Target, a DUF309 domain-containing protein: MTMELDWSCGELAEGLRCYCAEEFFLAHEHWELVWLRLPEPEKTFLQALIQVAAAFHHLQRGNRQGAESLLRHAQRRMEPLPDVFGGIAVEPLRRQIEERLSALEARDMPLLRLASPQIQPARTRSSDVGVPAKRGFPSGMTNKGSYT

Starting design, an 85-residue minibinder: SEEEERRIFFKLLSELKKKEVKDFEELKEAIREFARHLRENGLPRVARYFKLYFFDVVFDKAKELGLSEEEVEEIYKFVEEEVFQ

The predicted pose of the binder on its target:
Amino acid sequence: MTMELDWSCGELAEGLRCYCAEEFFLAHEHWELVWLRLPEPEKTFLQALIQVAAAFHHLQRGNRQGAESLLRHAQRRMEPLPDVFGGIAVEPLRRQIEERLSALEARDMPLLRLASPQIQPARTRSSDVGVPAKRGFPSGMTNKGSYT
Amino acid sequence: SEEEERRIFFKLLSELKKKEVKDFEELKEAIREFARHLRENGLPRVARYFKLYFFDVVFDKAKELGLSEEEVEEIYKFVEEEVFQ
């Protein structure tokens, strides 16, 4: 049984906003408020996202070894997931985590210049997308009412 | 409850944070003691959920001791075996 995670409001959204602003400690704090109350498998998935944020918190502190440990744990938790899970595009996230781990292991760039993986909410169906700009106005329009 | 587990974890982490260690070997013993206390409280897995905080404490102590990069790597391997297994 899975619960839907809503990334558009509440602590999930605040954590994502913090994450995107590179406020990784705060992102971790917001997500922890939700994580403990989640059922599996969503609990483990959010734990993995928390670990990504924690890894980059530690990179900002210069803690390469802690960041590597946290990213490897997050990677393991995401490995069995489908390409979209918990409302997140997991496939590009997994790829970016792998790239960051390789860079950390190679030790060939400054830790503070290693960008955090993007965490992208998966698109939900939107009724507004059903009117493409190219086809938004049919020439054979019947008699529809006023437009105000 | 998970709130109780969090409270116990942070109490034990605070004890580790306050413990004065003089060198690399004493740091390892302090971490081993922390892991033992977690197990004694029936919480052998709880540190996995709060790694951010645990790693802050370990990193701060390693910096205070001036540990080499090799010693820091050894600490993280030790932690994986003793605390997170």
């Amino acid at each position: 049984m899975t619960m839907e995670l809503d990334w558009s409001c509440g602590e999930l959204a605040e954590g994502l906003r913090c994450y995107c602003a590179e406020e990784f400690f705060l992102a971790h704090e917001h997500w922890e408020l939700v994580w403990l109350r989640l059922p599996e498998p969503e609990k483990t998935f959010l734990q993995a996202l928390i670990q990504v944020a924690a890894a980059f918190h530690h990179l900002q502190r210069g803690n390469r070894q802690g960041a590597e440990s946290l990213l490897r744990h997050a990677q393991r938790r995401m490995e069995p997931l489908p390409d979209v899970f918990g409302g997140i595009a997991v496939e590009p996230l997994r790829r970016q985590i792998e790239e960051r781990l390789s860079a950390l292991e190679a030790r060939d760039m400054p830790l503070l210049r290693l960008a955090s993986p993007q965490i992208q909410p998966a698109r939900t169906r939107s009724s507004d997308v059903g009117v493409p700009a190219k086809r938004g106005f049919p020439s054979g329009m019947t008699n529809k009412g006023s437009y105000t | 409850s998970e709130e109780e587990e969090r409270r116990i974890f942070f109490k034990l982490l605070s004890e580790l944070k306050k413990k004065e260690v003089k060198d690399f070997e004493e740091l390892k013993e302090a971490i081993r003691e922390f892991a033992r206390h977690l197990r004694e409280n029936g919480l052998p897995r709880v540190a996995r959920y709060f790694k951010l905080y645990f790693f802050d404490v370990v990193f701060d102590k390693a910096k205070e001791l001036g540990l080499s990069e090799e010693e820091v790597e050894e600490i993280y391997k030790f932690v994986e075996e003793e605390v997170f297994q």

The site is mostly helical. Binder helix 3 lies across target F25, H28, A54, H57 and H58, with acidic side chains facing target R61. Helix 4 runs past target Q65, G66, S69 and H73 and reaches R107 in a loop, while helix 1 meets target E32, L36 and K43.

All structures and outcomes here are computed predictions, and none is confirmed by experiment.

## Trial 1: Y49N/E73D

Binder Y49, in helix 3, rests against target W35 and Q47. Binder E73, in helix 4, touches target Q65 and forms a salt bridge with R107. On this prediction, Y49N/E73D would make binding stronger, and the pair becomes the running best.

N49 still touches W35. The shorter D73 keeps the salt bridge and hydrogen bonds to Q65, as binder E69 now does too. These added bonds may help, but neither mutation can be credited alone.

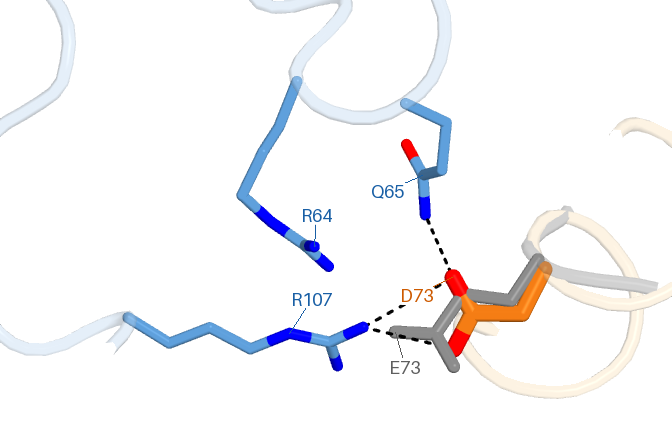
E73D with target R64, Q65 and R107, showing the old side chain in gray, the new in orange and the target residues in blue. Only one of the repeated predictions is pictured each time, with dashes for its possible hydrogen bonds; the text counts only contacts that most of the models share.

## Trial 2: E69M

In helix 4, binder E69 makes salt bridges with target R64 and R107 and a hydrogen bond to Q65. According to the prediction, E69M makes the binder far worse at holding the target, and it is dropped.

Methionine lies against target Q65, E68 and S69, while binder F55 loses target H58 and binder F59 loses G62. A long nonpolar chain settling into this polar patch may disturb the seating of helix 3.

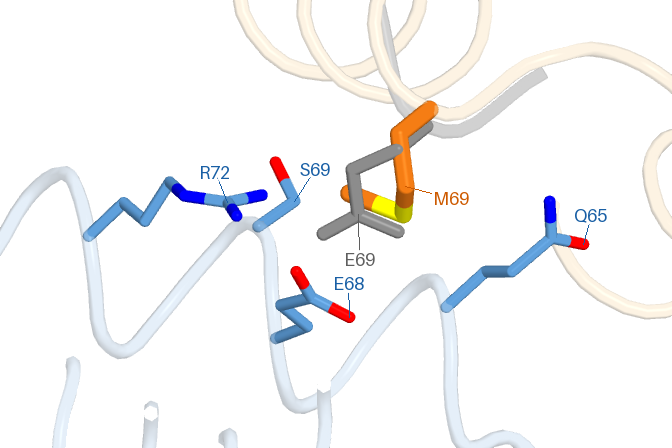
E69M with target Q65, E68, S69 and R72, the old binder overlaid on the new pose.

## Trial 3: E2A/D56I

Binder E2, in helix 1, pairs with target K43. Binder D56, in helix 3, hydrogen bonds to target H57, touches H58 and forms a salt bridge with R61. Introduced into the binder, E2A/D56I gives a predicted affinity that is severely compromised, so neither mutation stays.

The binder cannot be placed reliably, leaving no new contacts to interpret. Both mutations remove a charge pair, and this trial cannot separate their effects.

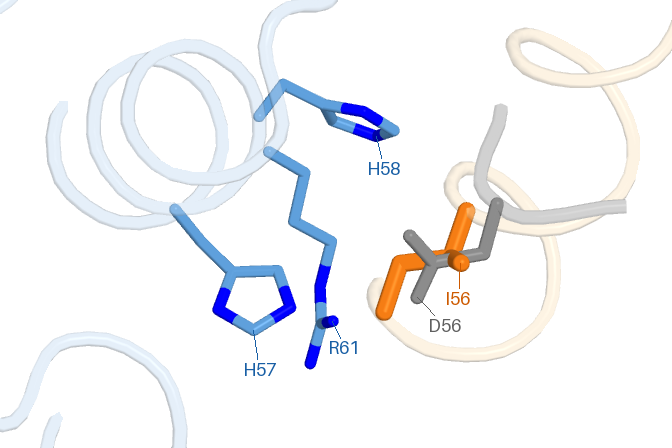
D56I with target H57, H58 and R61.

## Trial 4: D56I

Now binder D56, the partner of target H57, H58 and R61, changes alone. If D56I is tested, it is expected to come out far behind the running best, which stands.

Isoleucine keeps only the H58 contact, the binder shifts, and binder F59 loses R61. The carboxylate probably anchors helix 3 through polar bonds that a hydrocarbon cannot make. D56I thus causes a large loss even without E2A.

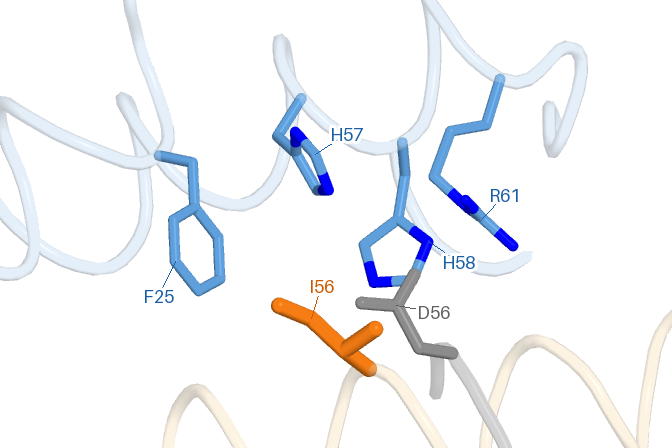
D56I with target F25, H57, H58 and R61.

## Trial 5: Y53T

Binder Y53, in helix 3, sets its ring against target F25 and H28. The predicted effect of Y53T on binding is detrimental, and tyrosine stays.

Threonine makes no consistent contact with the target. It is probably too short to reach the two rings that a large aromatic side chain can cover.

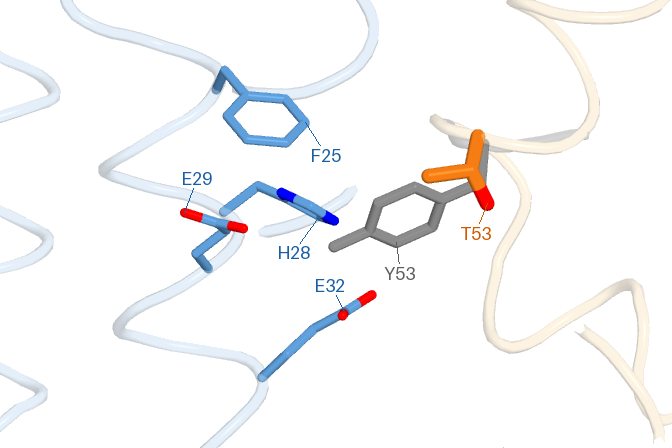
Y53T with target F25, H28, E29 and E32.

## Trial 6: R48K/L52F

In helix 3, binder R48 grazes target Q47 and Q51. Binder L52 nestles among target F25, H28, A54 and H57, with a backbone hydrogen bond to H58. On this prediction, R48K/L52F would make binding much weaker, and the pair is discarded.

K48 only brushes target Y147, while F52 keeps leucine's contacts and adds packing against H58. The contacts do not explain the loss. Crowding by the ring is possible, but neither mutation is isolated.

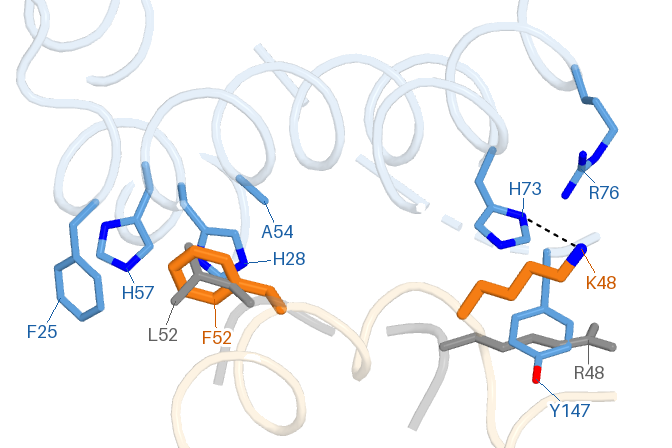
R48K/L52F with target residues including F25, H28, A54, H57 and Y147.

## Trial 7: L52T

Binder L52, surrounded by target F25, H28, A54 and H57, becomes smaller and more polar. According to the prediction, L52T makes the binder about as good at holding the target as before, and leucine is retained.

Threonine loses H57 but hydrogen bonds to H28 and keeps the backbone bond to H58. The new bond may offset the lost packing.

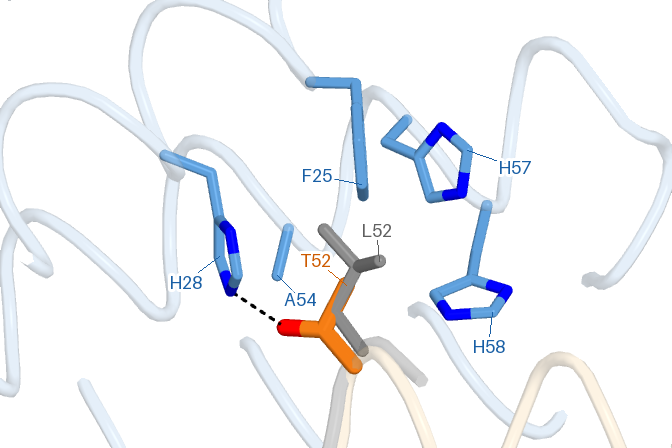
L52T with target F25, H28, A54, H57 and H58.

## Trial 8: E80N

Binder E80, in helix 4, hydrogen bonds to target S69 and H73. Introducing E80N gives a computed affinity that is greatly reduced, so glutamate stays.

Asparagine loses both bonds and scarcely reaches S69. Elsewhere, binder K63 comes near the likewise positive target R61. The likeliest problem is length, since asparagine is one methylene shorter than glutamate.

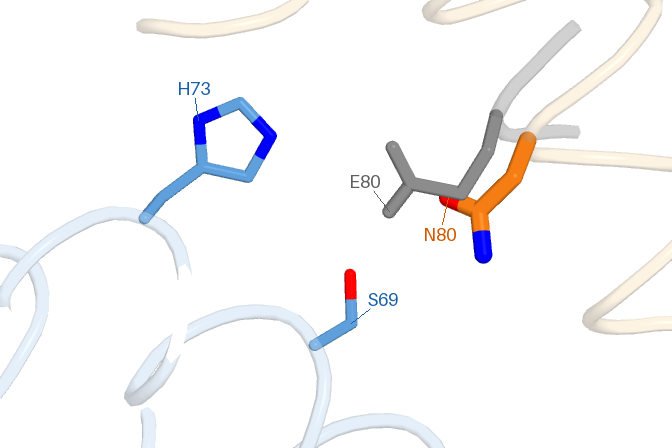
E80N with target S69 and H73.

## Trial 9: A62V

Binder A62, in helix 3, has no lasting contact with the target. If A62V is tested, the prediction is that it comes out ahead of the running best. It is carried forward with Y49N/E73D.

Valine has no lasting target contact either, although binder Y53 gains a hydrogen bond to target E29. The benefit appears indirect, perhaps through packing within the binder, but the contacts do not establish a cause.

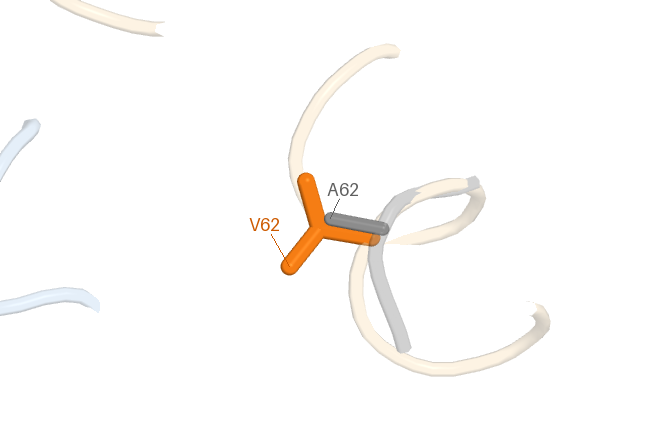
A62V, with no target residue close enough to draw.

## Trial 10: K51M

Binder K51, in helix 3, lies along target L70 and H73 and hydrogen bonds to the histidine. The modelled effect of K51M on binding is favorable, and it joins the running best.

Methionine touches target S69, L70 and H73. Binder N49 gains a backbone hydrogen bond to target Q47, and binder E80 trades its S69 bond for a salt bridge with target R76. Methionine offers similar reach without a charge, which probably suits the nonpolar surface of L70.

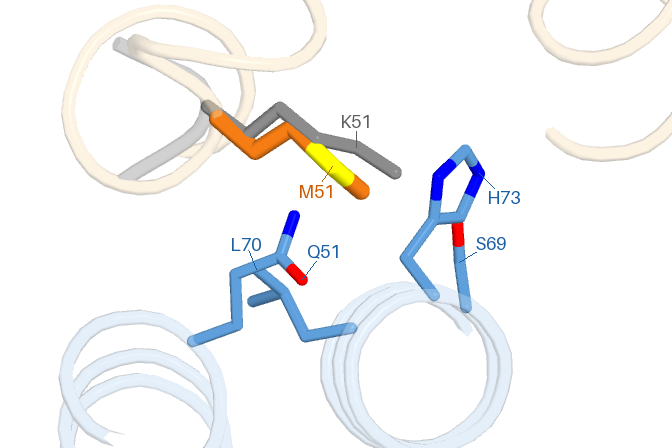
K51M with target Q51, S69, L70 and H73.

## Trial 11: F55Y

Binder F55, in helix 3, covers target H58, G66, S69 and L70. On this prediction, F55Y would make binding little different, and it is not adopted.

Tyrosine keeps that packing and hydrogen bonds to S69, but binder M51 loses S69 and binder N49 loses its backbone bond to target Q47. The gain and losses may cancel.

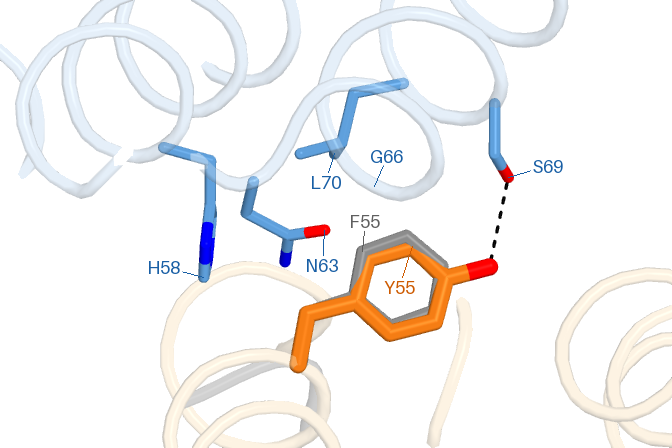
F55Y with target H58, N63, G66, S69 and L70.

## Trial 12: N49D

Binder N49 touches target W35, hydrogen bonds to R77 and has a backbone bond to Q47. According to the prediction, N49D makes the binder no better or worse at holding the target, so asparagine remains.

Aspartate keeps W35 and forms a salt bridge with R77, but lacks the Q47 bond. The charge pair may merely repay that loss and the cost of stripping water from a carboxylate.

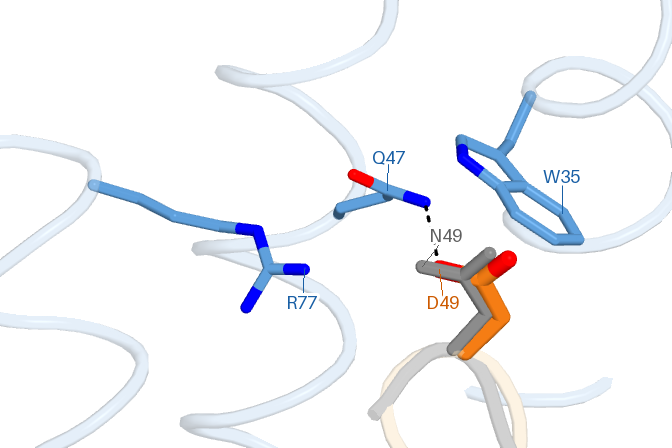
N49D with target W35, Q47 and R77.

## Trial 13: Y53W/D60Y

Binder Y53 now touches target H28 and hydrogen bonds to E29 and E32. Further along helix 3, D60 pairs with target R61. Introduced together, Y53W/D60Y gives a predicted affinity that is roughly conserved, and the running best is unchanged.

Tryptophan rests on target F25 and H28 without the hydrogen bonds, and Y60 finds no steady partner. Binder D56 loses target H58, binder E2 gains L36, and binder K63 is no longer near R61. Aromatic packing may suffice at position 53, though opposing effects could be hidden in the pair.

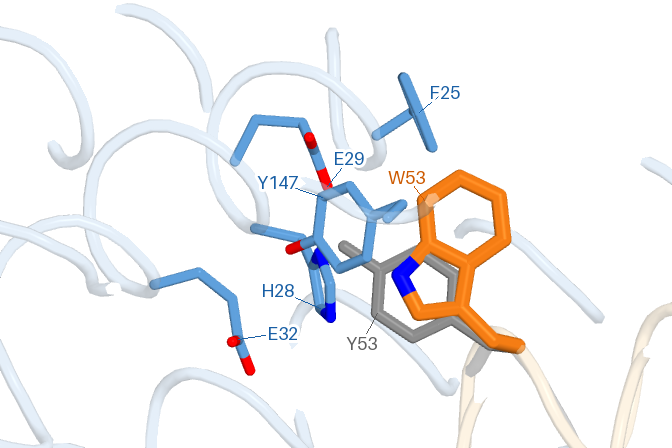
Y53W with target F25, H28, E29, E32 and Y147.

## Trial 14: R6Y

Binder R6, in helix 1, forms a salt bridge with target E32. If R6Y is tested, it is expected to come out level with the running best, which keeps arginine.

Tyrosine leans on target W35 and L36 instead. Nonpolar contact apparently substitutes for the charge pair.

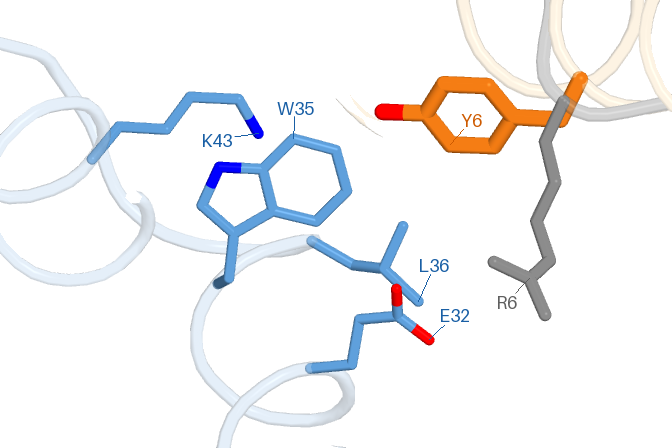
R6Y with target E32, W35, L36 and K43.

## Trial 15: F50Y

Binder F50, in helix 3, sits against target W35. The computed effect of F50Y on binding is about neutral, and it is left out.

Tyrosine makes the same contact, suggesting that the added hydroxyl is accommodated but contributes little.

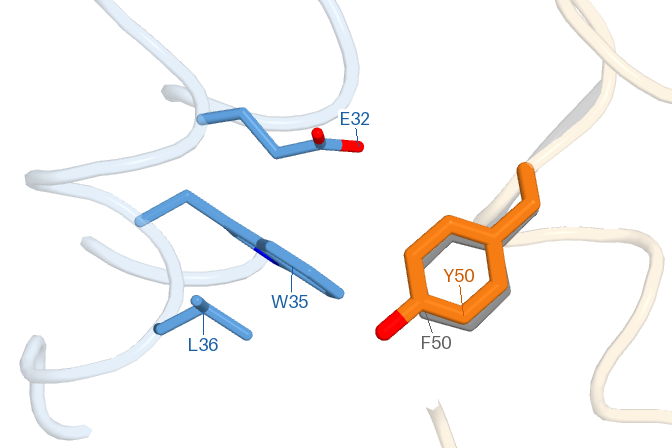
F50Y with target E32, W35 and L36.

## Trial 16: Y76F

Binder Y76, in helix 4, lies over target Q65 and G66 and hydrogen bonds to N63. On this prediction, Y76F would leave binding much the same, so tyrosine stays.

The ring keeps its packing without the N63 bond. Binder E2 picks up target L36, and binder N49 exchanges its backbone bond to Q47 for another hydrogen bond to that target residue. The ring seems to matter more than its hydroxyl.

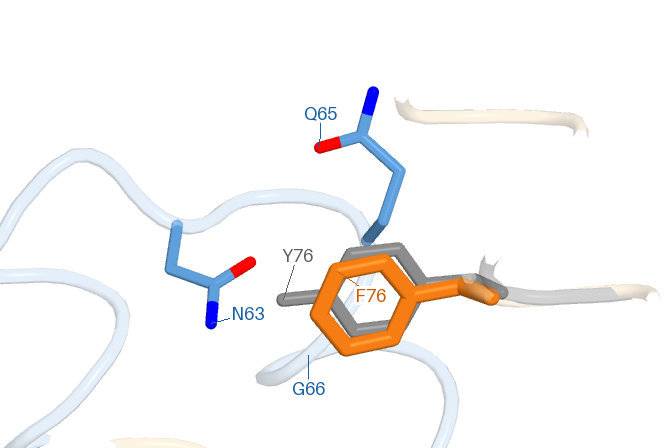
Y76F with target N63, Q65 and G66.

## Trial 17: L52D

Binder L52, set among target F25, H28, A54 and H57, takes on a negative charge. According to the prediction, L52D makes the binder far worse at holding the target, and it is rejected.

Aspartate hydrogen bonds to H28 but loses F25 and H57 and sits near the negative target E32. Since threonine is tolerated here, the likely trouble is a partly buried charge beside a like charge, compounded by lost packing.

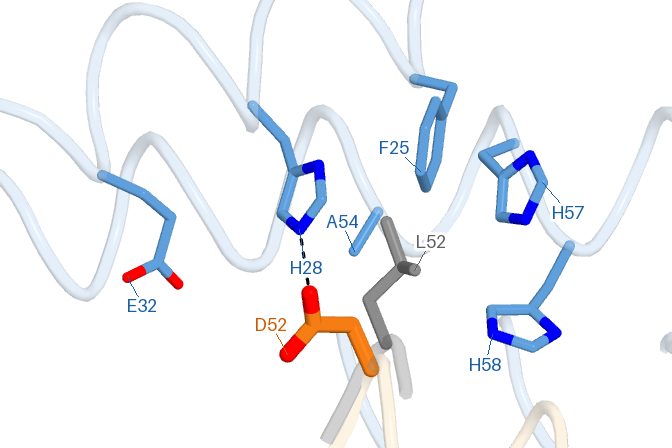
L52D with target F25, H28, E32, A54, H57 and H58.

## Trial 18: E69N

Binder E69 currently hydrogen bonds to target Q65 and pairs with R107. Introduced into the binder, E69N gives a modelled affinity that is essentially conserved, and glutamate is kept.

Asparagine only skims Q65, so the salt bridge appears dispensable in this design. The large loss with E69M, in an earlier background, may therefore owe more to what methionine adds than to the missing charge.

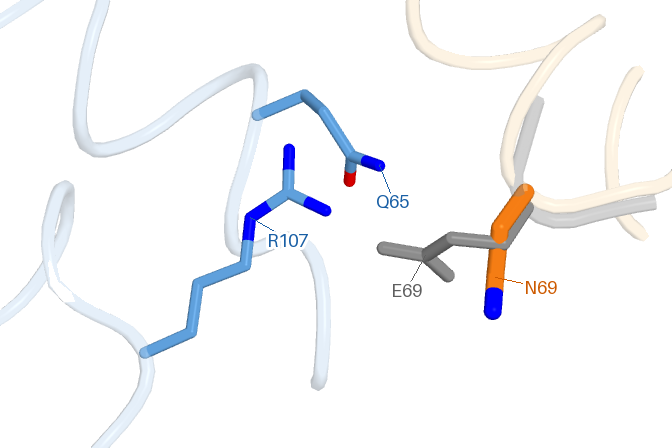
E69N with target Q65 and R107.

## Trial 19: D73P/E80Q

In helix 4, binder D73 bonds to target Q65 and R107, while binder E80 hydrogen bonds to target H73 and pairs with R76. If D73P/E80Q is tested, it is predicted to come out level with the running best, and it is not carried forward.

Proline touches Q65, and Q80 keeps the bond to target H73. The salt bridges to R107 and R76 disappear, while binder E3 gains one with target R37. Proline usually strains a helix, yet the pair is tolerated. Set beside E80N, this suggests that reach matters more than charge at position 80, although E80Q is not tried alone.

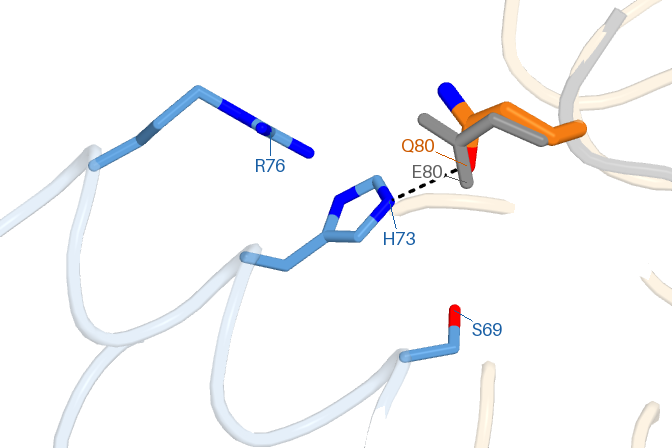
E80Q with target S69, H73 and R76.

## The overall best design

Carrying Y49N/K51M/A62V/E73D, the best design has a confidently modelled interface and is predicted to bind far better than the start.

Its sequence: SEEEERRIFFKLLSELKKKEVKDFEELKEAIREFARHLRENGLPRVARNFMLYFFDVVFDKVKELGLSEEEVDEIYKFVEEEVFQ

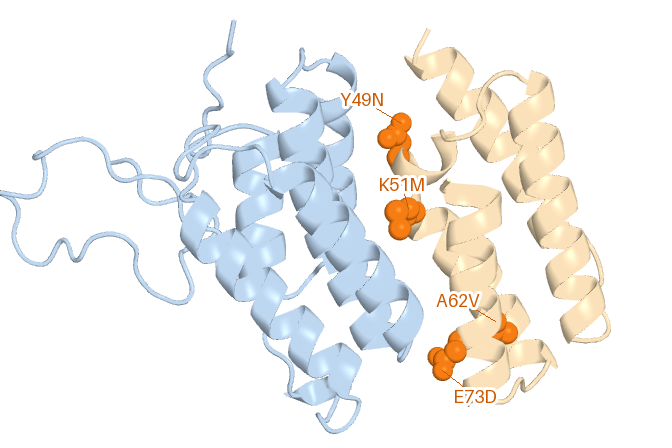
The whole final complex, with the target in pale blue, the binder in pale orange and the side chains that differ from the start as orange spheres.

The predictions favor an interface carried by binder helix 3. Position 56 calls for aspartate facing target H57 and R61. Position 52 suits a modest, uncharged side chain, leucine or threonine, against target F25, H28 and A54. Position 53 favors a large aromatic beside target H28, and position 51 favors methionine over lysine beside target L70. Phenylalanine and tyrosine serve about equally at 50 and 55, and valine at 62 seems to help indirectly.

On helix 4, the predictions favor a polar side chain at 80 long enough to reach target H73, and accept phenylalanine or tyrosine at 76. Binder N49 and D73 are supported as a pair, while the salt bridges from binder positions 6 and 69 appear replaceable.

The changes to avoid, on these predictions, are a negative charge at 52, a short side chain at 53 or 80, and nonpolar replacements such as isoleucine at 56 or methionine at 69.